# Fitting a minibinder to a VapC45 PIN-like domain

How does a small helical protein hold on to a surface where oily side chains lie next to charged and polar ones? It has to cover the nonpolar groups without crowding them, while leaving the polar groups with water or a partner. The target posing this problem is a VapC45 PIN-like domain-containing protein from Betaproteobacteria.

Target sequence: MKFLLDHNLPPVWAKGLNAFSANQFDGKSFTQVVALRDKFHHGTADVEWLKALGDEGGWAVVSADFFRSKGNAEREMIRRQGLNVFVLNKAWHKSHTFWPRTAQLLLWWPEIVRQANSVQASAFEVPWKTSSKFIGLKL

Starting binder: NRVERIRRGGNPFIKAVLEAEREEAEAAGEDMEEVAKRLKRAYKEQVKSMDKALAELAKQLEAEGKLDE

The two are predicted to dock like this:
């Protein structure tokens, strides 16, 4: 599984997560994390890169956006392409600085990788507390 | 415990982040001796920041009875 970080997440997380993930997962479960700005041209519309990921196959998306404010086109593309999407909810960026958020991400990351490999065409909210479970999203 | 597993992976995380910054500075034509000094200091500061965040996380998990999973 390949993971794309949407532009509303720190791009440096892609570099860190690749290093953190090294030798933790088999090559079927995890290949790489890529920041959106490193794969797509600046100004590529969300619908366009969502379609490209679906056409390529083997991608999951991690974002801080529920795609509500961008209209139905992005949600429809996610559904049509059968993408797995993980959304870090508002709690992540409301009250937490970079390093607390990073520590929490690393705690969640094995669960995100496992879930992305266990389901298809599914969207989840990732709550702040790791004692919580993924919350199903209807996109 | 879960926090100790993250601690072992945290330094590779920070090193990868700072290596990406080093590459950007090199591409920008910065003085690489100055960049190396800056990044060495940044590494120490980021390790301390991660350790503080992990200590707070461990305290929260212990209060919930979930530290030893």
């Amino acid at each position: 599984m390949k993971f794309l970080l949407d532009h509303n997440l720190p791009p440096v997380w892609a570099k860190g997560l690749n290093a953190f993930s090294a030798n933790q997962f088999d090559g079927k479960s995890f290949t790489q994390v890529v920041a959106l700005r490193d794969k797509f041209h600046h100004g590529t519309a969300d619908v366009e890169w969502l379609k490209a990921l679906g056409d390529e196959g083997g991608w999951a998306v991690v974002s801080a956006d529920f795609f509500r404010s961008k209209g139905n086109a992005e949600r429809e593309m996610i559904r049509r392409q059968g993408l797995n999407v993980f959304v870090l909810n508002k709690a992540w960026h409301k009250s937490h600085t970079f390093w607390p958020r990073t520590a929490q991400l690393l705690l969640w990351w094995p669960e995100i990788v496992r879930q992305a490999n266990s389901v298809q065409a599914s969207a989840f909210e990732v709550p702040w507390k790791t004692s919580s479970k993924f919350i199903g999203l209807k996109l | 415990n879960r926090v100790e597993r993250i601690r072992r992976g945290g330094n590779p995380f920070i090193k990868a982040v700072l290596e990406a910054e080093r590459e950007e500075a090199e591409a920008a034509g910065e003085d690489m001796e100055e960049v190396a000094k800056r990044l060495k200091r940044a590494y120490k500061e980021q390790v301390k920041s991660m350790d503080k965040a992990l200590a707070e996380l461990a305290k929260q998990l212990e209060a919930e009875g979930k530290l030893d999973e």

All structures here are computed, and each effect is a prediction drawn from the modelled interface, not a measurement.

At the start, Phe13 on the binder's helix 1 lies among target Trp13, Gly16, Leu17, Trp99, Thr102 and Leu106, while helix 2 runs across target Trp99, Ala103 and Leu107. Substitutions are always in the binder, and each variant is compared with the parent, the best design so far.

## The nonpolar patch and its borders

What does L54F do in helix 2?

Result: It is predicted to be strongly deleterious and is dropped. Leu54 has no lasting target contact, yet with phenylalanine the binder cannot be placed reliably. The contacts do not explain this.

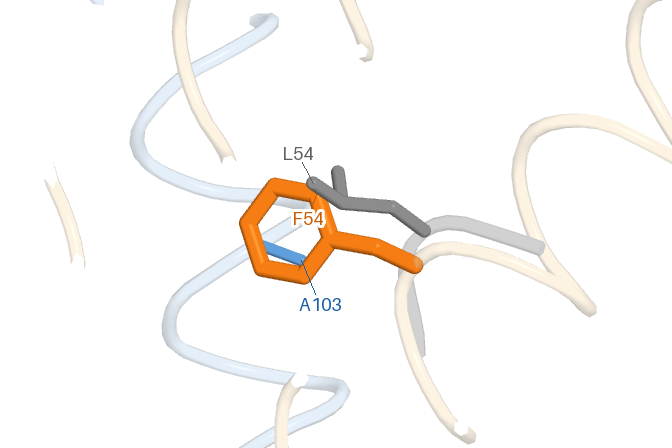
L54F near target Ala103, with the old side chain gray, the new one orange and target residues blue. Only one of the repeated predictions is pictured each time, with dashes for its possible hydrogen bonds; the text goes by what most predictions agree on, which may be fewer bonds.

How does L57V, a turn further along, fare?

Result: Predicted affinity rises, and this variant becomes the parent. Both leucine and the shorter valine rest against target Leu107, so the contact stays nonpolar and the source of the gain is unclear.

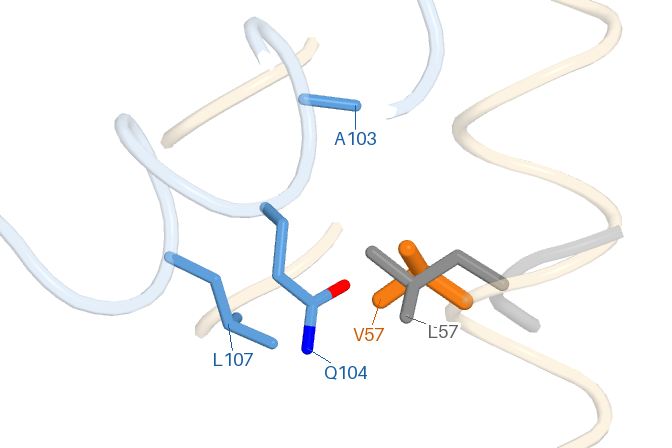
L57V with target Ala103, Gln104 and Leu107.

What about G9L in helix 1?

Result: Predicted affinity falls sharply, so glycine stays. Gly9 only grazes target Phe20, and the leucine variant has no dependable binding mode. The added bulk may be awkward in this particular parent.

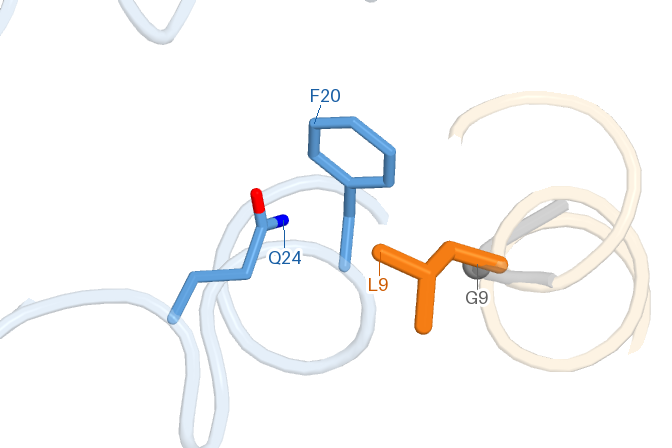
G9L with target Phe20 and Gln24.

What happens when A20G and Q46F come together?

Result: The pair is predicted to be beneficial and is carried forward. Gly20 merely brushes target Lys15, which alanine packed against. Gln46 reached only target Trp99, whereas Phe46 also meets Thr102 and Leu106, and an aromatic ring plausibly suits that largely nonpolar surface.

The binder also shifts. Its Phe13 trades target Trp13 and Trp99 for Phe20, its Met50 leaves Trp99, and its Arg5 forms hydrogen bonds with target Gln24. Neither substitution can be credited alone.

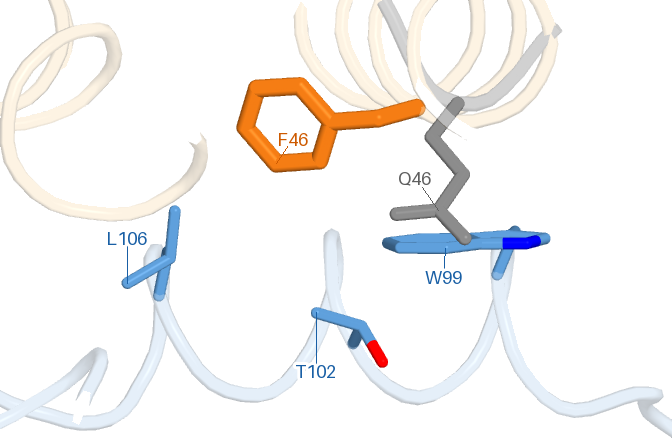
Q46F with target Trp99, Thr102 and Leu106, the old binder laid onto the new pose.

What does V57L, restoring the original residue, do now?

Result: Predicted affinity rises, giving a new parent. Position 57 still meets target Leu107, now joined by binder Leu54. Binder Gln60 gains hydrogen bonds to target Thr130 and the Ser131 backbone, while binder Arg5 loses its bond to the Gln24 backbone. The preferred size at 57 seems to depend on how the binder sits.

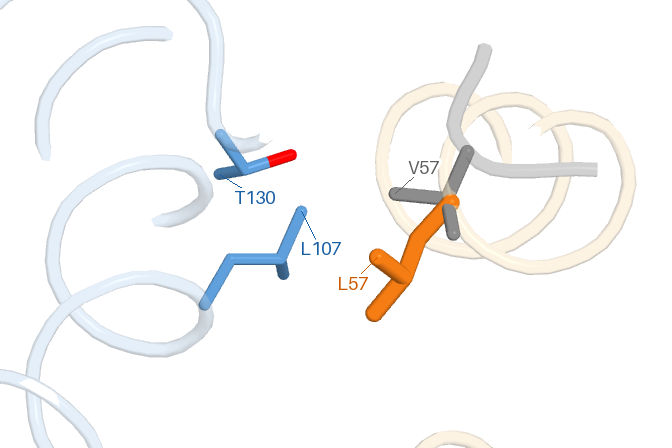
V57L with target Leu107 and Thr130.

Does the methyl group added by G10A matter?

Result: It is predicted to be neutral and is not kept. Alanine, like glycine, only skims target Phe20 and Leu106. Binder Arg5 gains hydrogen bonds to target Gln24 and binder Ser49 reaches Pro100, but binder Leu54 leaves Leu107, with no net benefit.

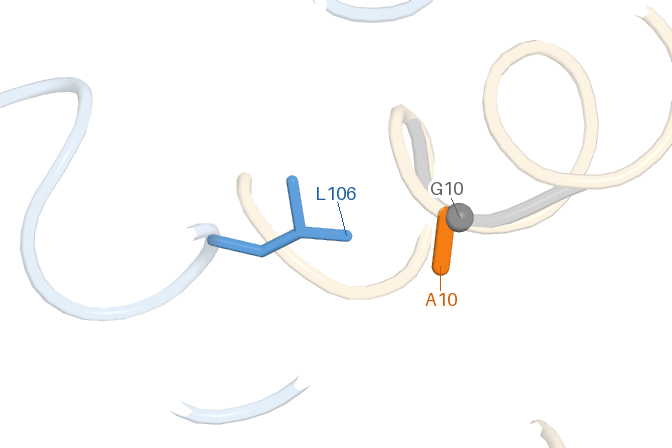
G10A with target Leu106.

## Across both helices and the charged rim

How does the binder respond to V17H, F46Y and L54V?

Result: The set is predicted to be highly deleterious and is discarded. In the parent, Val17 covers target Val12, Phe46 lies against Trp99, Thr102 and Leu106, and Leu54 meets Leu107. The variant has no reliable placement. Histidine and tyrosine bring polar atoms to nonpolar contacts and valine shortens another, so any of them could be responsible.

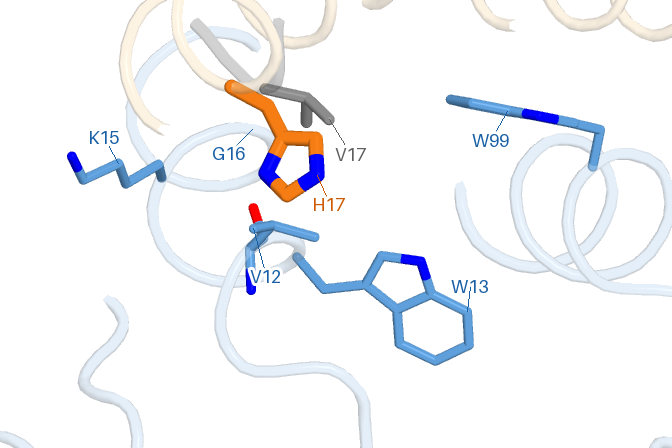
V17H with target Val12, Trp13, Lys15, Gly16 and Trp99, the variant laid onto the parent's pose.

What follows from K52V in helix 2?

Result: Predicted affinity holds level, and the parent stays. Neither side chain has a persistent target contact, which probably explains why removing the charge matters so little.

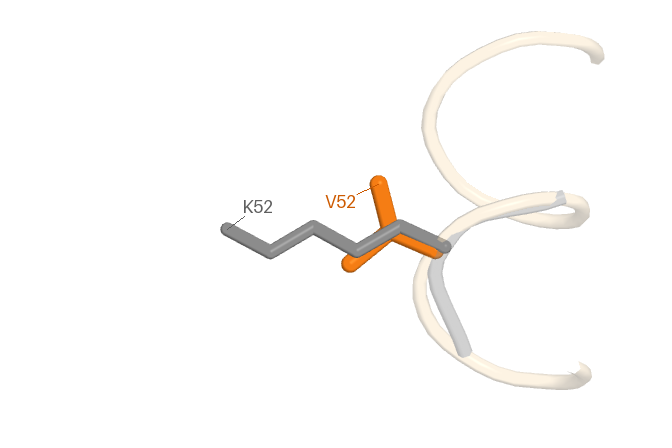
K52V, with no target residue close enough to be drawn.

What do R2Y, G20P and E23K do to helix 1?

Result: Predicted affinity falls steeply, and all are dropped. The parent has salt bridges from Arg2 to target Glu111 and from Glu23 to target Lys15, which its Gly20 also grazes. Tyrosine removes one charge, lysine reverses the other, and proline tends to disrupt helices. No convincing complex emerges, and these possible causes cannot be separated.

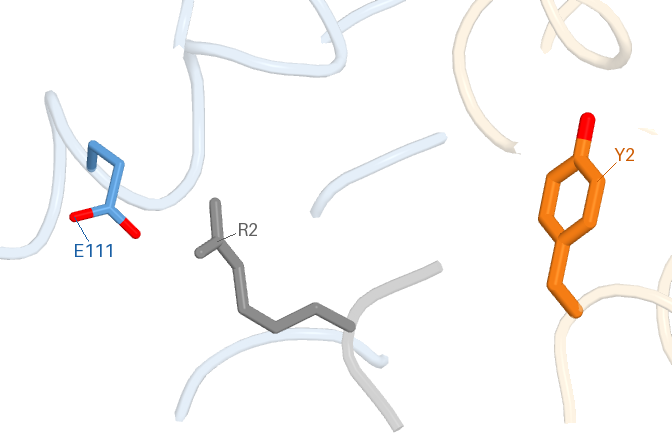
R2Y with target Glu111, the variant laid onto the parent's pose.

What if E23K comes with E45D and L57I?

Result: This set is predicted to be strongly deleterious and is rejected, its binding mode uncertain. Lysine again replaces the partner of target Lys15 with a like charge. Aspartate shortens a side chain that lay against target Trp99, and isoleucine reshapes the one against Leu107. Charge repulsion is a reasonable suspect, but E23K is never tested alone.

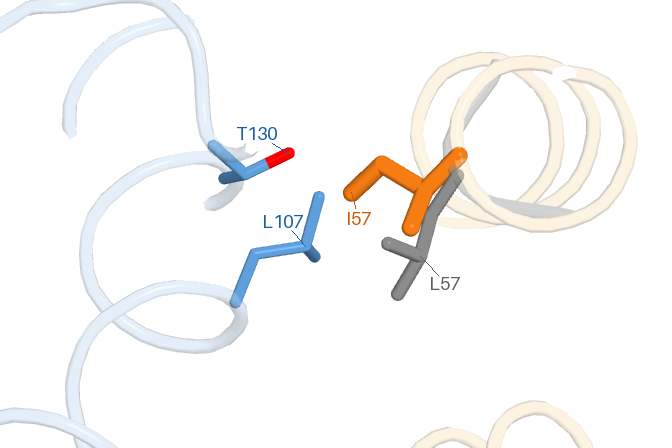
L57I with target Leu107 and Thr130, the variant laid onto the parent's pose.

How do R2N, F13M and F46Y fare?

Result: A large fall in predicted affinity leaves the parent in place, and the variant cannot be positioned with confidence. Asparagine cannot keep Arg2's salt bridge to target Glu111. Flexible methionine replaces a ring nestled among target Gly16, Leu17, Phe20, Thr102 and Leu106. Tyrosine adds a hydroxyl to the ring beside target Trp99, where it may lack a partner. Each could contribute.

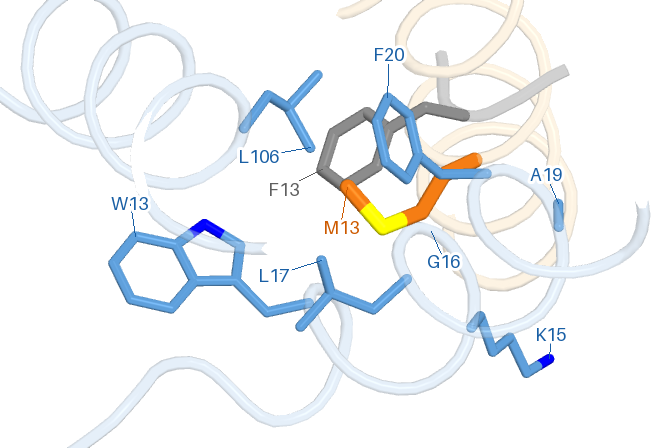
F13M with target Trp13, Lys15, Gly16, Leu17, Ala19, Phe20 and Leu106, the variant laid onto the parent's pose.

## Along the flanks of the helices

What comes of combining G10A, P12N and K40E?

Result: The combination is predicted to be beneficial and becomes the parent. Ala10 still skims target Phe20 and Leu106, Asn12 meets target Ala19 as proline did, and position 40 has no regular contact before or after. Binder Ser49 and Ala53 gain target Pro100 and Ala103, respectively, while binder Ile6 loses Leu106 and binder Leu54 loses Leu107.

Replacing glycine and proline might steady helix 1, but the contacts give no clear explanation. G10A alone was neutral, so the gain appears to need at least one of its companions.

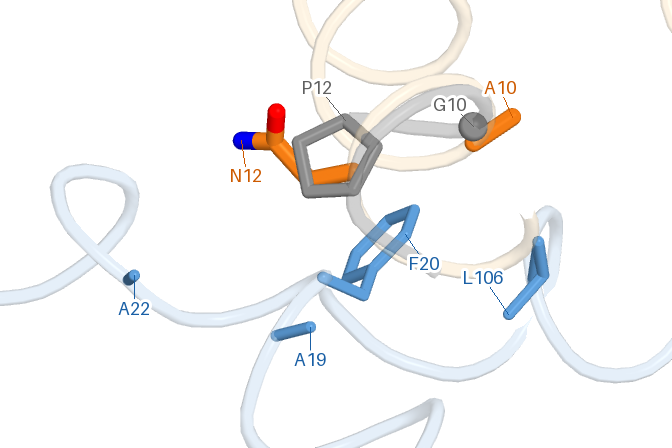
P12N and G10A with target Ala19, Phe20, Ala22 and Leu106.

Does the hydroxyl introduced by A16S make a difference?

Result: Predicted affinity is essentially unchanged, and alanine stays. Both residues sit just within reach of target Lys15 and Ala19, and serine gains no hydrogen bond to either.

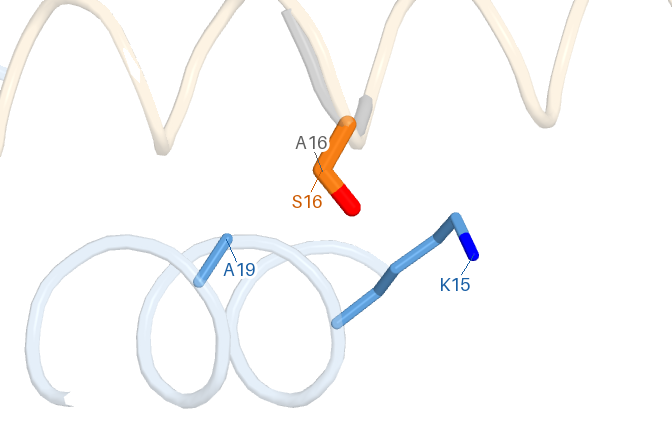
A16S with target Lys15 and Ala19.

What about E64Q, late in helix 2?

Result: It is predicted to be neutral and is set aside. Glutamine gives up glutamate's faint contact with target Lys133, and binder Ala53 loses target Ala103. Those opposite charges were probably too loosely paired to matter.

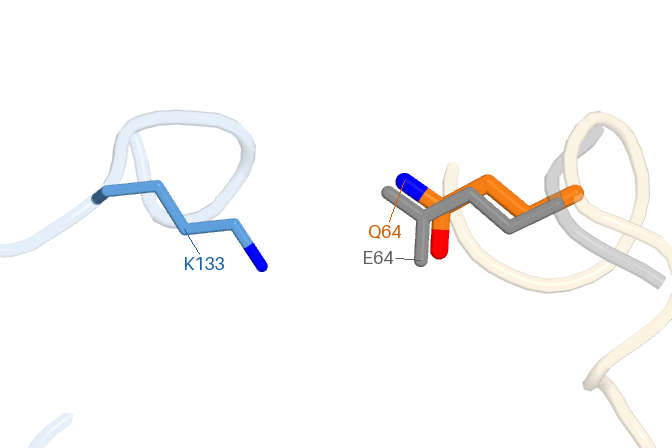
E64Q with target Lys133.

What is the effect of G20M, S49Q and Q60L?

Result: Together they are predicted to be neutral and are not adopted. Met20 packs against target Val12 and Lys15, beyond glycine's light touch, and Gln49 keeps serine's contacts with target Trp99 and Pro100. Leu60 still meets target Ser131 but forfeits glutamine's hydrogen bonds to that residue and Thr130. Binder Arg2 also loses packing against target Glu111. Gains and losses may cancel.

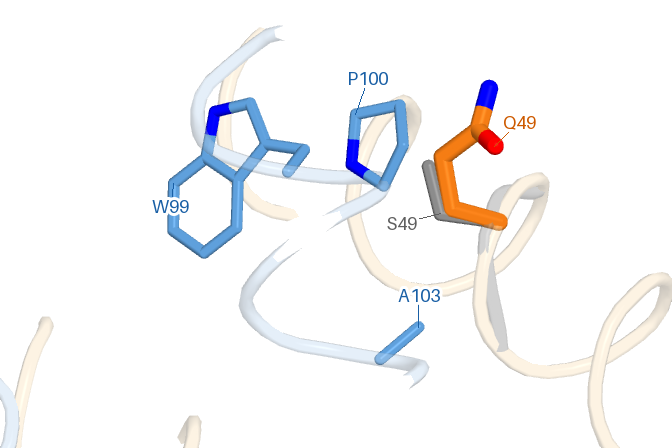
S49Q with target Trp99, Pro100 and Ala103.

How does A16V compare with the parent?

Result: Predicted affinity stays about the same, so Ala16 remains. Valine makes fuller contact with target Lys15 and Ala19, while binder Ala53 slips off target Ala103. With serine also neutral, this position seems to tolerate small side chains of either polarity.

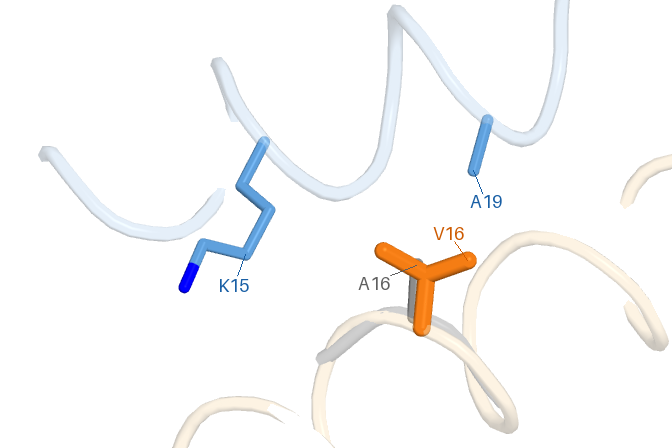
A16V with target Lys15 and Ala19.

What does G9L do here, alongside K52V and E62K?

Result: The set is predicted to be neutral and is not kept. Leu9 rests against target Phe20 and Gln24, which glycine only grazed, and positions 52 and 62 remain without steady contacts. Binder Arg5 swaps one hydrogen bond to Gln24 for another, and binder Arg2 loses packing against target Glu111. The earlier penalty for G9L evidently depends on context, whether the changed pose or the surrounding substitutions.

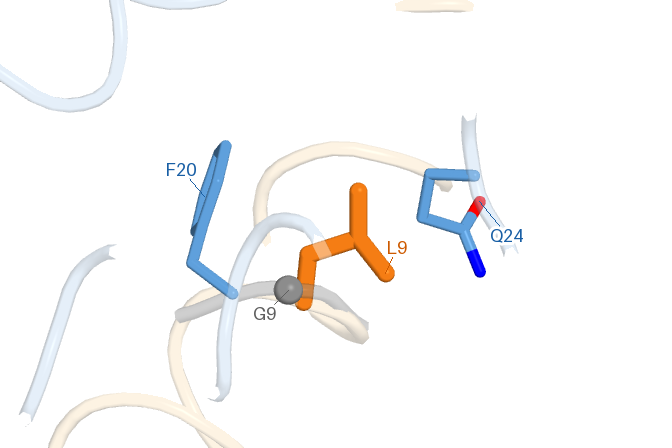
G9L with target Phe20 and Gln24.

And what about A42Q with S49A?

Result: Predicted affinity neither rises nor falls appreciably, and the parent stands. Position 42 meets target Trp99, and position 49 meets Trp99 and Pro100, before and after. These contacts seem undemanding about side-chain chemistry.

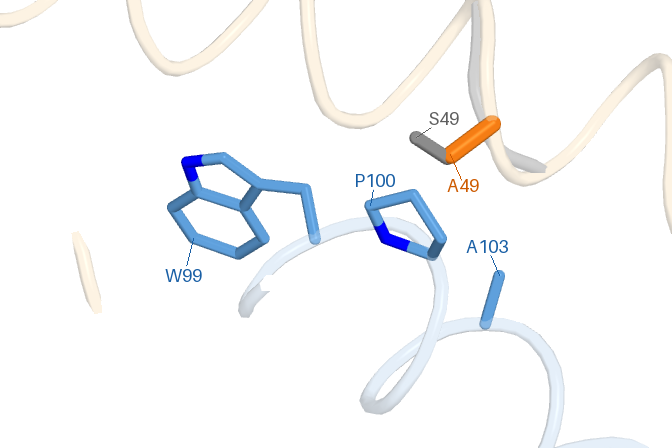
S49A with target Trp99, Pro100 and Ala103.

## The interface as a whole

The best design carries G10A, P12N, A20G, K40E and Q46F, with Leu57 restored. Its predicted affinity is far above the starting binder's, and its interface is modelled with confidence.

Final binder: NRVERIRRGANNFIKAVLEGEREEAEAAGEDMEEVAKRLERAYKEFVKSMDKALAELAKQLEAEGKLDE

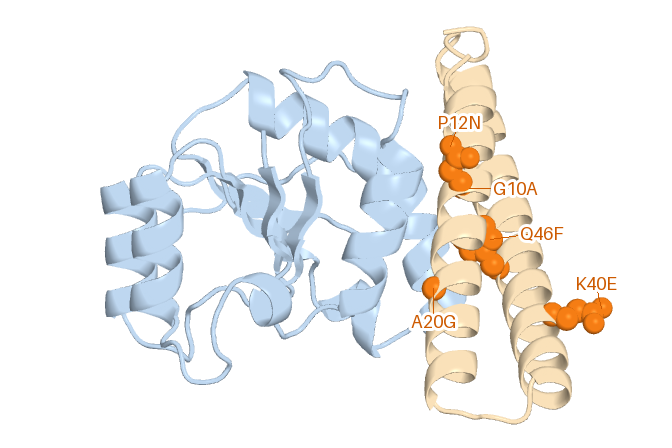
The final complex, with the target pale blue, the binder pale orange and side chains that differ from the start as orange spheres.

The predictions favor a nonpolar center built around the binder's phenylalanines. Phe13 lies against target Trp13, Gly16, Leu17 and Phe20, Phe46 lies against Trp99, and both meet Thr102 and Leu106. Aliphatic side chains extend this center: binder Val17 on target Val12, Met50 on Ala103 and Leu106, and Ile6 and Leu57 on Leu107.

At the rim, the favored design pairs binder Arg2 with target Glu111 and binder Gln60 with target Thr130 and Ser131, though Gln60's hydrogen bonds appear replaceable. Binder positions 16, 42, 49, 52 and 64 tolerate the substitutions tried, and extra contact at the edges does not by itself raise predicted affinity.

The predictions argue against phenylalanine at binder position 54 and show that bulk at position 9 depends on context. With less certainty, because they come only in combinations, they also discourage polar groups at 17 and 46, proline at 20, lysine at 23 facing target Lys15, and loss of the ring at 13 or the charge at 2.